Scientist: The target is a MazG-like domain-containing NTP pyrophosphohydrolase from Devosiaceae: MKPDKDAAQAQLAALTRAVGQVSDTYATRCDIDRDRDWAALKLSEETGELVAAFLKTTGRGRRAGESEDGLRQALEDEAADVLAMLLIFAKQNGIDLTAALERKWFRYLT

The starting nanobody, numbered sequentially like the target, is: QVQLVETGGGLVQPGGSLRLSCTASGFTFRYTLMNWVRQAPGKGLEWLSRIIPKNGKAKYADSVKGRFTISRDNAKNTLYLQMNSLQPDDTAVYFCARERLFAFGGLGALDSWGQGTQVTVSS

In silico complex, binder last:
Amino acid sequence: MKPDKDAAQAQLAALTRAVGQVSDTYATRCDIDRDRDWAALKLSEETGELVAAFLKTTGRGRRAGESEDGLRQALEDEAADVLAMLLIFAKQNGIDLTAALERKWFRYLT
Amino acid sequence: QVQLVETGGGLVQPGGSLRLSCTASGFTFRYTLMNWVRQAPGKGLEWLSRIIPKNGKAKYADSVKGRFTISRDNAKNTLYLQMNSLQPDDTAVYFCARERLFAFGGLGALDSWGQGTQVTVSS
Repeated sequence: MKPDKDAAQAQLAALTRAVGQVSDTYATRCDIDRDRDWAALKLSEETGELVAAFLKTTGRGRRAGESEDGLRQALEDEAADVLAMLLIFAKQNGIDLTAALERKWFRYLT
Repeated sequence: QVQLVETGGGLVQPGGSLRLSCTASGFTFRYTLMNWVRQAPGKGLEWLSRIIPKNGKAKYADSVKGRFTISRDNAKNTLYLQMNSLQPDDTAVYFCARERLFAFGGLGALDSWGQGTQVTVSS
């Protein structure tokens, strides 16, 4: 069952706009130089932090006394960071994520 | 793995100066807001200063404004705190800390800490 293309694109565009506004506010307040490499390097870093947070939830990582709820919230926050940075990266590089998914993944749906 | 290592603490007389260093690794230091925090004996954590990823634009707690200067060298992944006109109540363990992405400040925004370096101001 293939996703509705127009609905998927509209949802991704809305999320990209929202995270982009947060990024713009942050960069203005903090004078962040979002140069050519910024989004790619932050995406890579946040992905590593997501994996580290995941390992902690399974007892495979350095823990500093976090509760189970705290570990779960950290995992969710890192997942949000990865998604936000991927959307920002895609916009910055002119990537149509829905089209790429259709070409690379959805072609295997019946 | 994120690592932050503070150095440069020690014993100094009142009115003296010290320069603290914090060497960072395991993250993109040049894109990251960095902070200094201290903990005096028997006291809670006190936020001191925050610097944007570029050198020069910073904020300070009123207790240190005009006496302390935060700076950074992004090529060396190093954060600095120049402390002048030190007084006995500046005695504390001093920590550098990394600020979480999109966190907008405060002690709760700090997600990684060094081991700290002791500063003692005494006659």

Colleague: Every structure and binding effect we discuss is computed rather than measured.

Scientist: What happens with binder Tyr31 to Gln in CDR1, Ile52 to Trp in CDR2 and Arg98 to Tyr in CDR3?

Colleague: Predicted affinity is lower, so the starting design remains the parent sequence. Tyr31 hydrogen-bonds to target Asp35 and lies against Trp38, Leu41 and Lys42, whereas Gln only bonds to the target's Asp33 backbone. Tyr98 gives up arginine's salt bridges to target Glu45 and Glu49. These losses probably outweigh gains such as Trp52's hydrogen bond to the target's Arg29 backbone.

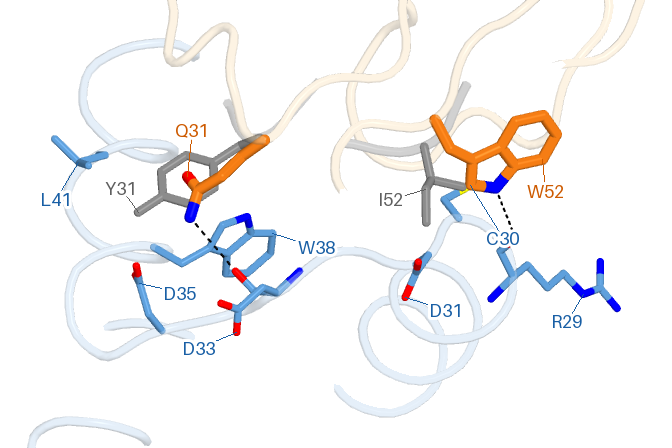
Tyr31 to Gln and Ile52 to Trp, with old side chains gray, new ones orange, and target residues including Arg29 and Trp38 blue. Dashes in these pictures mark polar contacts in a single prediction; the text counts only contacts that most of the models share.

Scientist: And Leu101 to Phe, in CDR3?

Colleague: Predicted binding is essentially unchanged, and Leu stays. The ring keeps leucine's contacts with target Lys42, Glu46 and Met85 and adds Tyr26 and Trp38, but touching more residues brings no clear benefit.

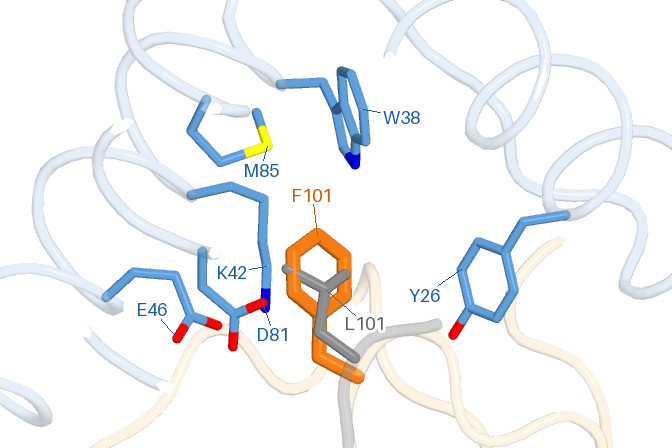
Leu101 to Phe among target Tyr26, Lys42 and Met85.

Scientist: What about Arg50 to Phe, in CDR2?

Colleague: That variant is predicted to bind far worse. Arg50 only grazes target Cys30, and the variant cannot be placed reliably on the target, so the contacts don't explain the drop.

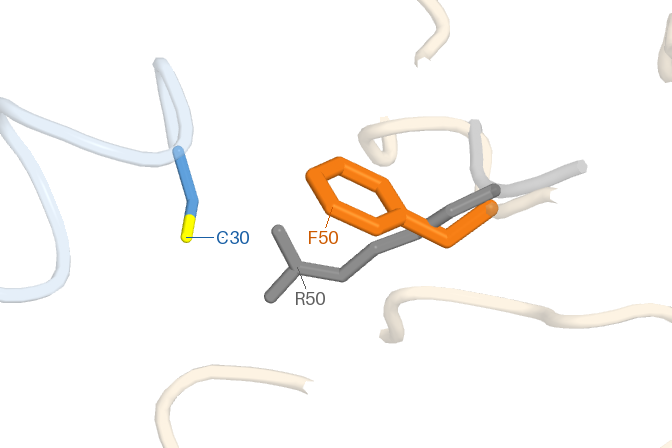
Arg50 to Phe near target Cys30.

Scientist: How does Thr28 to His fare, in CDR1?

Colleague: It is predicted to boost binding and joins the parent sequence. Threonine's side-chain hydrogen bond to target Glu45 goes, but the backbone bond stays, and histidine rests against the target's helical Leu41 and Glu45. Covering that surface with a ring may be worth more than the hydroxyl's bond.

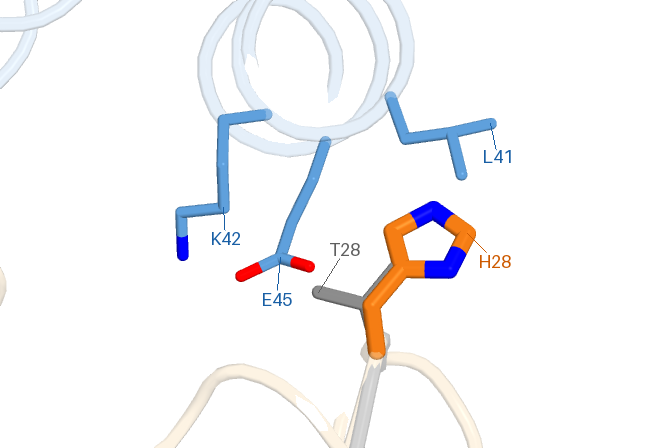
Thr28 to His beside target Leu41 and Glu45.

Scientist: Suppose Tyr31 to Phe comes with Leu101 to Pro?

Colleague: The result is a poorer predicted binder. Phe31 still meets target Trp38, Leu41 and Lys42, but has no hydroxyl to offer Asp35. Compact proline loses most of leucine's packing, including target Asp81 and Met85. Either substitution could be responsible.

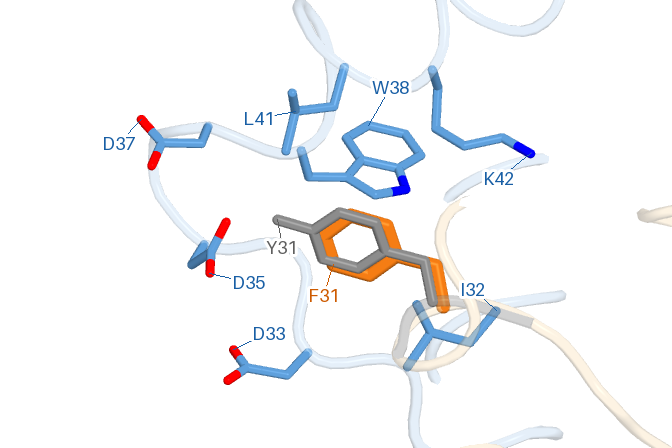
Tyr31 to Phe near target Asp35 and Trp38.

Scientist: What of Tyr31 to Gln, Ile52 to Lys and, in CDR3, Glu99 to Leu?

Colleague: Predicted binding is greatly reduced. In the parent sequence, Tyr31 sits against target Trp38 and its neighbours, Ile52 meets target Cys30 and Asp31, and Glu99 brushes target Tyr26. Losing the aromatic ring may contribute, but the variant has no dependable pose to show why it suffers.

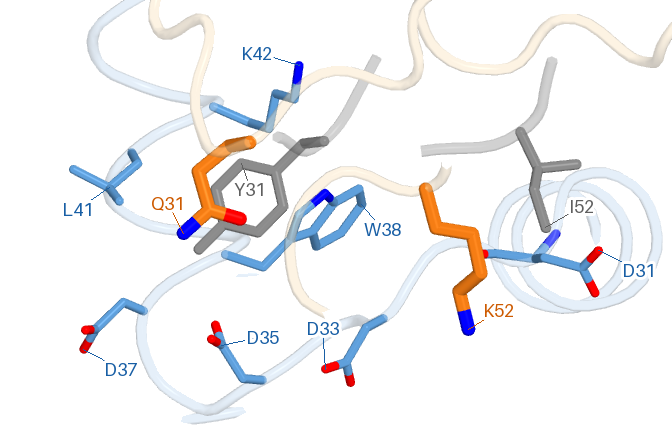
Tyr31 to Gln and Ile52 to Lys, with target Asp31, Asp35 and Trp38.

Scientist: And one substitution in each CDR: Phe27 to His, Ile52 to Arg and Ala103 to Leu?

Colleague: Predicted affinity is much lower. Beforehand, Phe27 touches target Glu45, Ile52 covers target Cys30 and Asp31, and Ala103 skims target Tyr26. The new arrangement is too uncertain to interpret. Positive charge at binder position 52 may be unwelcome, though it isn't tested alone.

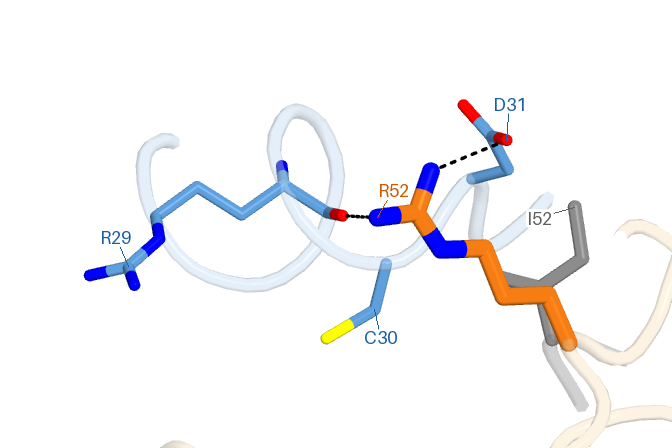
Ile52 to Arg near target Arg29, Cys30 and Asp31.

Scientist: What do Lys57 to Arg in CDR2 and Phe102 to Arg in CDR3 do?

Colleague: They are predicted to diminish binding. Phe102 lies across a largely hydrophobic target patch of Val22, Ser23, Tyr26, Trp38 and Met85. Arg102 keeps only Val22, and its new salt bridge to target Asp81 apparently fails to compensate. Binder Leu101 also loses packing, and position 57 loses its faint touch on target Asp31.

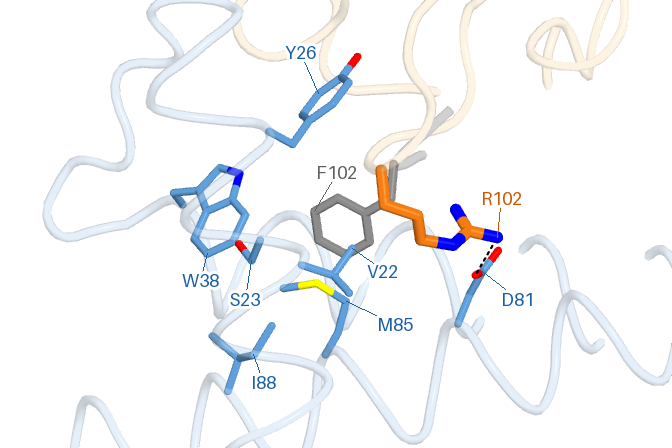
Phe102 to Arg among target Val22, Tyr26 and Asp81.

Scientist: How about Ile52 to Leu together with Leu101 to Phe?

Colleague: This is a better predicted binder, and both substitutions carry forward. Phe101 adds target Tyr26 to leucine's contacts. Leu52 keeps target Cys30 but releases Asp31, which binder Lys54 now touches and binder Asn55 hydrogen-bonds through its backbone. Phe101 alone was neutral in an earlier background, so the gain may come from CDR2 settling differently, or from the combination.

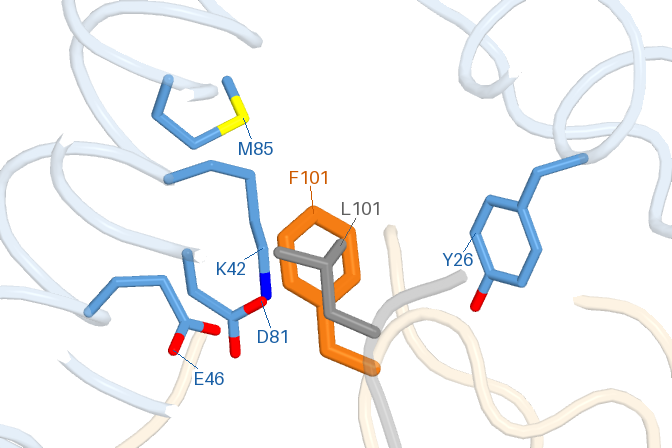
Leu101 to Phe beside target Tyr26, Asp81 and Met85.

Scientist: What follows from Tyr31 to Ile, Asn55 to Phe and Phe102 to Tyr?

Colleague: A far poorer predicted binder. Ile31 loses target Asp35 and Trp38, while Phe55 gives up asparagine's hydrogen bonds to Asp31 in the target's loop. Tyr102 leaves target Val22, Ser23 and Tyr26 for Asp81. All the CDRs are disturbed, so no single substitution takes the blame.

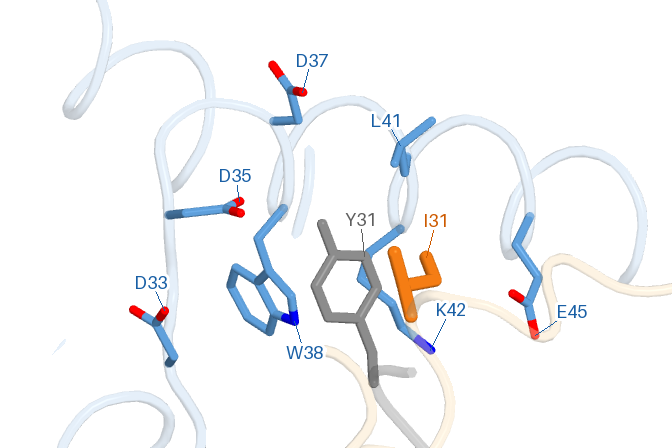
Tyr31 to Ile near target Asp35, Trp38 and Leu41.

Scientist: Within CDR3, what about Phe102 to Leu, Phe104 to Asn and Gly108 to Asp?

Colleague: Predicted binding is improved, and this becomes the parent sequence. Leu102 preserves hydrophobic contact with target Val22 and Tyr26. Phe104 leaned on target Tyr26 and Arg29, whereas Asn keeps just Arg29 and hydrogen-bonds to it. Like glycine, Asp108 makes no lasting contact, but binder Asp111 is no longer close to target Glu49. The new bond and reduced repulsion may both help, though their effects aren't separated.

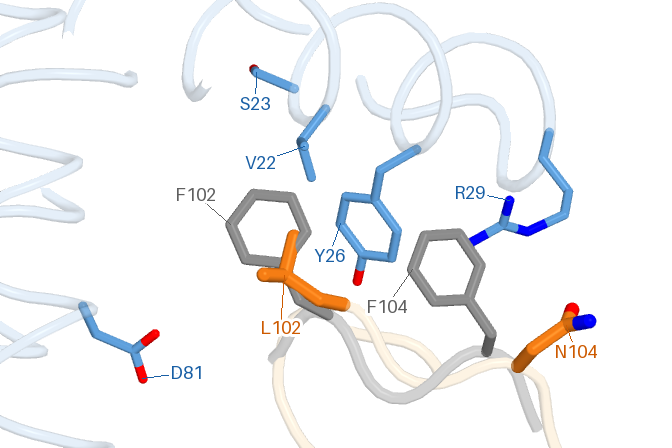
Phe102 to Leu and Phe104 to Asn, with target Val22, Tyr26 and Arg29.

Scientist: And Tyr31 to Leu by itself?

Colleague: It is predicted to bind worse. Leucine retains target Trp38 but loses the Asp35 hydrogen bond and the packing against Leu41 and Lys42. This isolated substitution suggests that hydrophobicity alone cannot replace tyrosine's reach and polar tip.

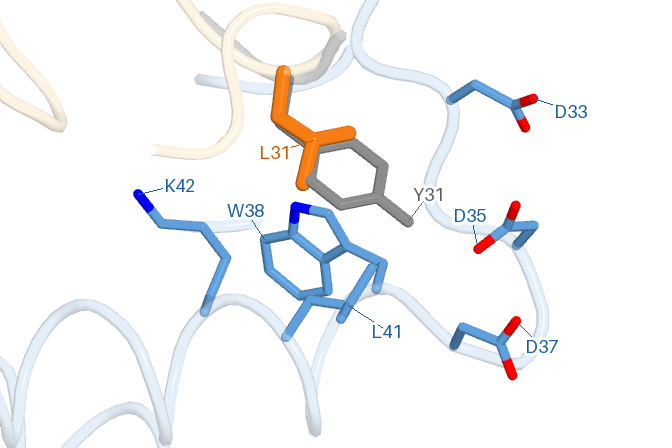
Tyr31 to Leu beside target Asp35 and Trp38.

Scientist: What if Tyr31 to Met is paired with Asn104 to Trp?

Colleague: Predicted affinity is far lower. Methionine reaches target Trp38 and Lys42 but misses Asp35 and Leu41. Trp104 still lies against target Arg29, without asparagine's hydrogen bond. Both positions lose a polar interaction, which plausibly contributes.

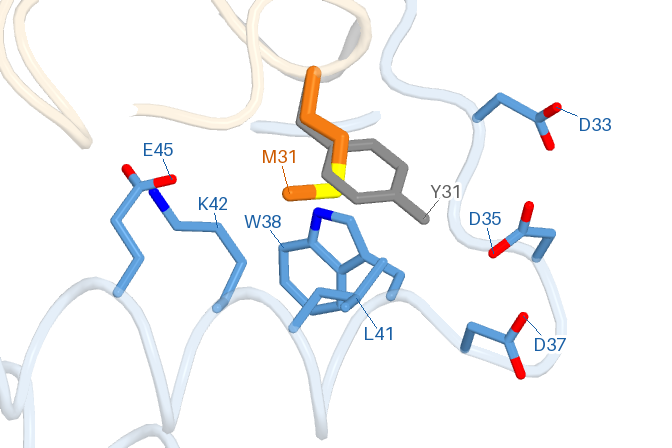
Tyr31 to Met near target Asp35, Trp38 and Lys42.

Scientist: How does Leu102 to Trp do?

Colleague: Predicted binding is reduced. Tryptophan adds target Ser23 to Val22 and Tyr26, but binder Asn104 stops packing against target Arg29. The bulkier side chain may nudge its own loop out of place.

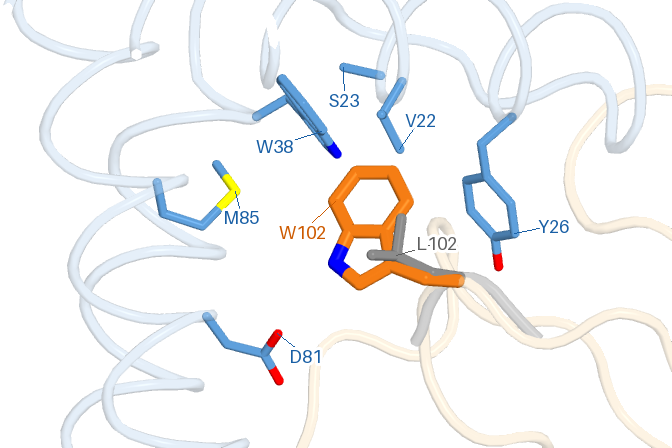
Leu102 to Trp among target Val22, Ser23 and Tyr26.

Scientist: And His28 to Ile, Leu52 to Lys and Leu102 to Phe?

Colleague: Together they are predicted to diminish binding. Isoleucine cannot make the hydrogen bond that His28 now forms with the target's Leu41 backbone. Lys52 adds a bond to the target's Arg29 backbone, and Phe102 adds target Ser23. However, binder Asn55 loses its backbone bond to target Asp31, binder Asn104 loses packing, and binder Asp111 again approaches target Glu49. Those costs seem to exceed the gains.

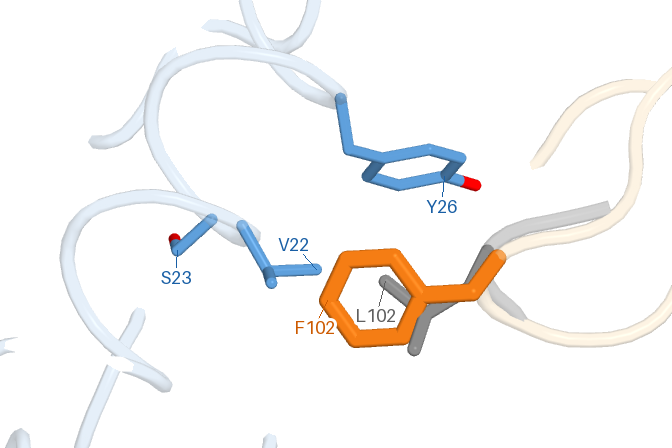
Leu102 to Phe beside target Val22, Ser23 and Tyr26.

Scientist: What does Pro53 to Tyr do, in CDR2?

Colleague: It gives a poorer predicted binder, so Pro stays. Tyrosine keeps target Ile32 and adds Asp33, but binder Lys54 and Asn55 no longer nestle against target Asp31. Proline's rigidity may hold those neighbours in position.

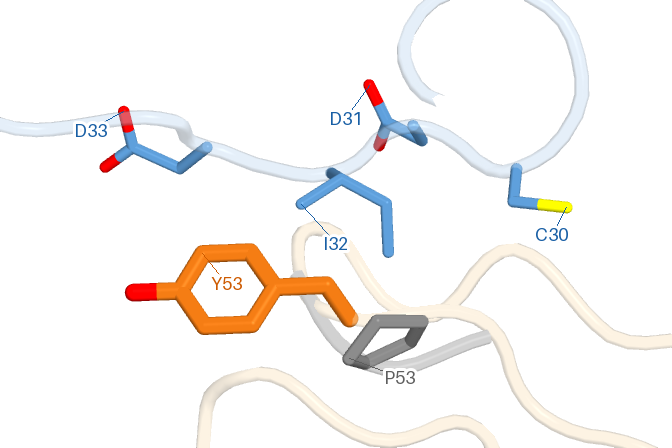
Pro53 to Tyr near target Asp31, Ile32 and Asp33.

Scientist: Which design comes out best overall?

Colleague: The one carrying Thr28 to His, Ile52 to Leu, Leu101 to Phe, Phe102 to Leu, Phe104 to Asn and Gly108 to Asp. It is predicted to bind far better than the start, with a confidently modelled interface: QVQLVETGGGLVQPGGSLRLSCTASGFHFRYTLMNWVRQAPGKGLEWLSRILPKNGKAKYADSVKGRFTISRDNAKNTLYLQMNSLQPDDTAVYFCARERFLANGGLDALDSWGQGTQVTVSS

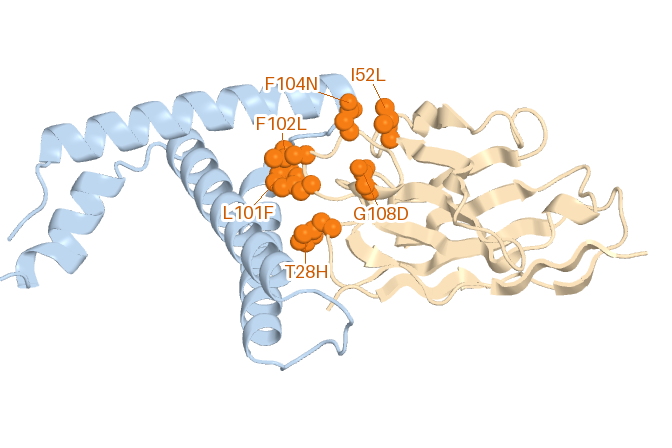
The final complex, with the target pale blue, the binder pale orange and substituted side chains as orange spheres.

Scientist: So what does this target want from a binder?

Colleague: In CDR1, the predictions favor rings that also hydrogen-bond: Tyr31 against target Asp35, Trp38, Leu41 and Lys42, and His28 against target Leu41 and Glu45. In CDR2, they favor aliphatic Leu52 on target Cys30 and Pro53 on target Ile32, with polar Lys54 and Asn55 along the target's acidic loop.

In CDR3, they favor hydrophobic Phe101 and Leu102 around target Val22, Tyr26 and Met85, small polar Asn104 at target Arg29, and positive Arg98 opposite target Glu49. Several of these preferences rest on combined substitutions and are less certain.

They argue against replacing binder Tyr31, swapping Arg50 or Pro53 for an aromatic, or putting Trp at 102, and more tentatively against positive charge at 52 or 102. An added contact tends not to raise predicted affinity when neighbouring residues lose theirs.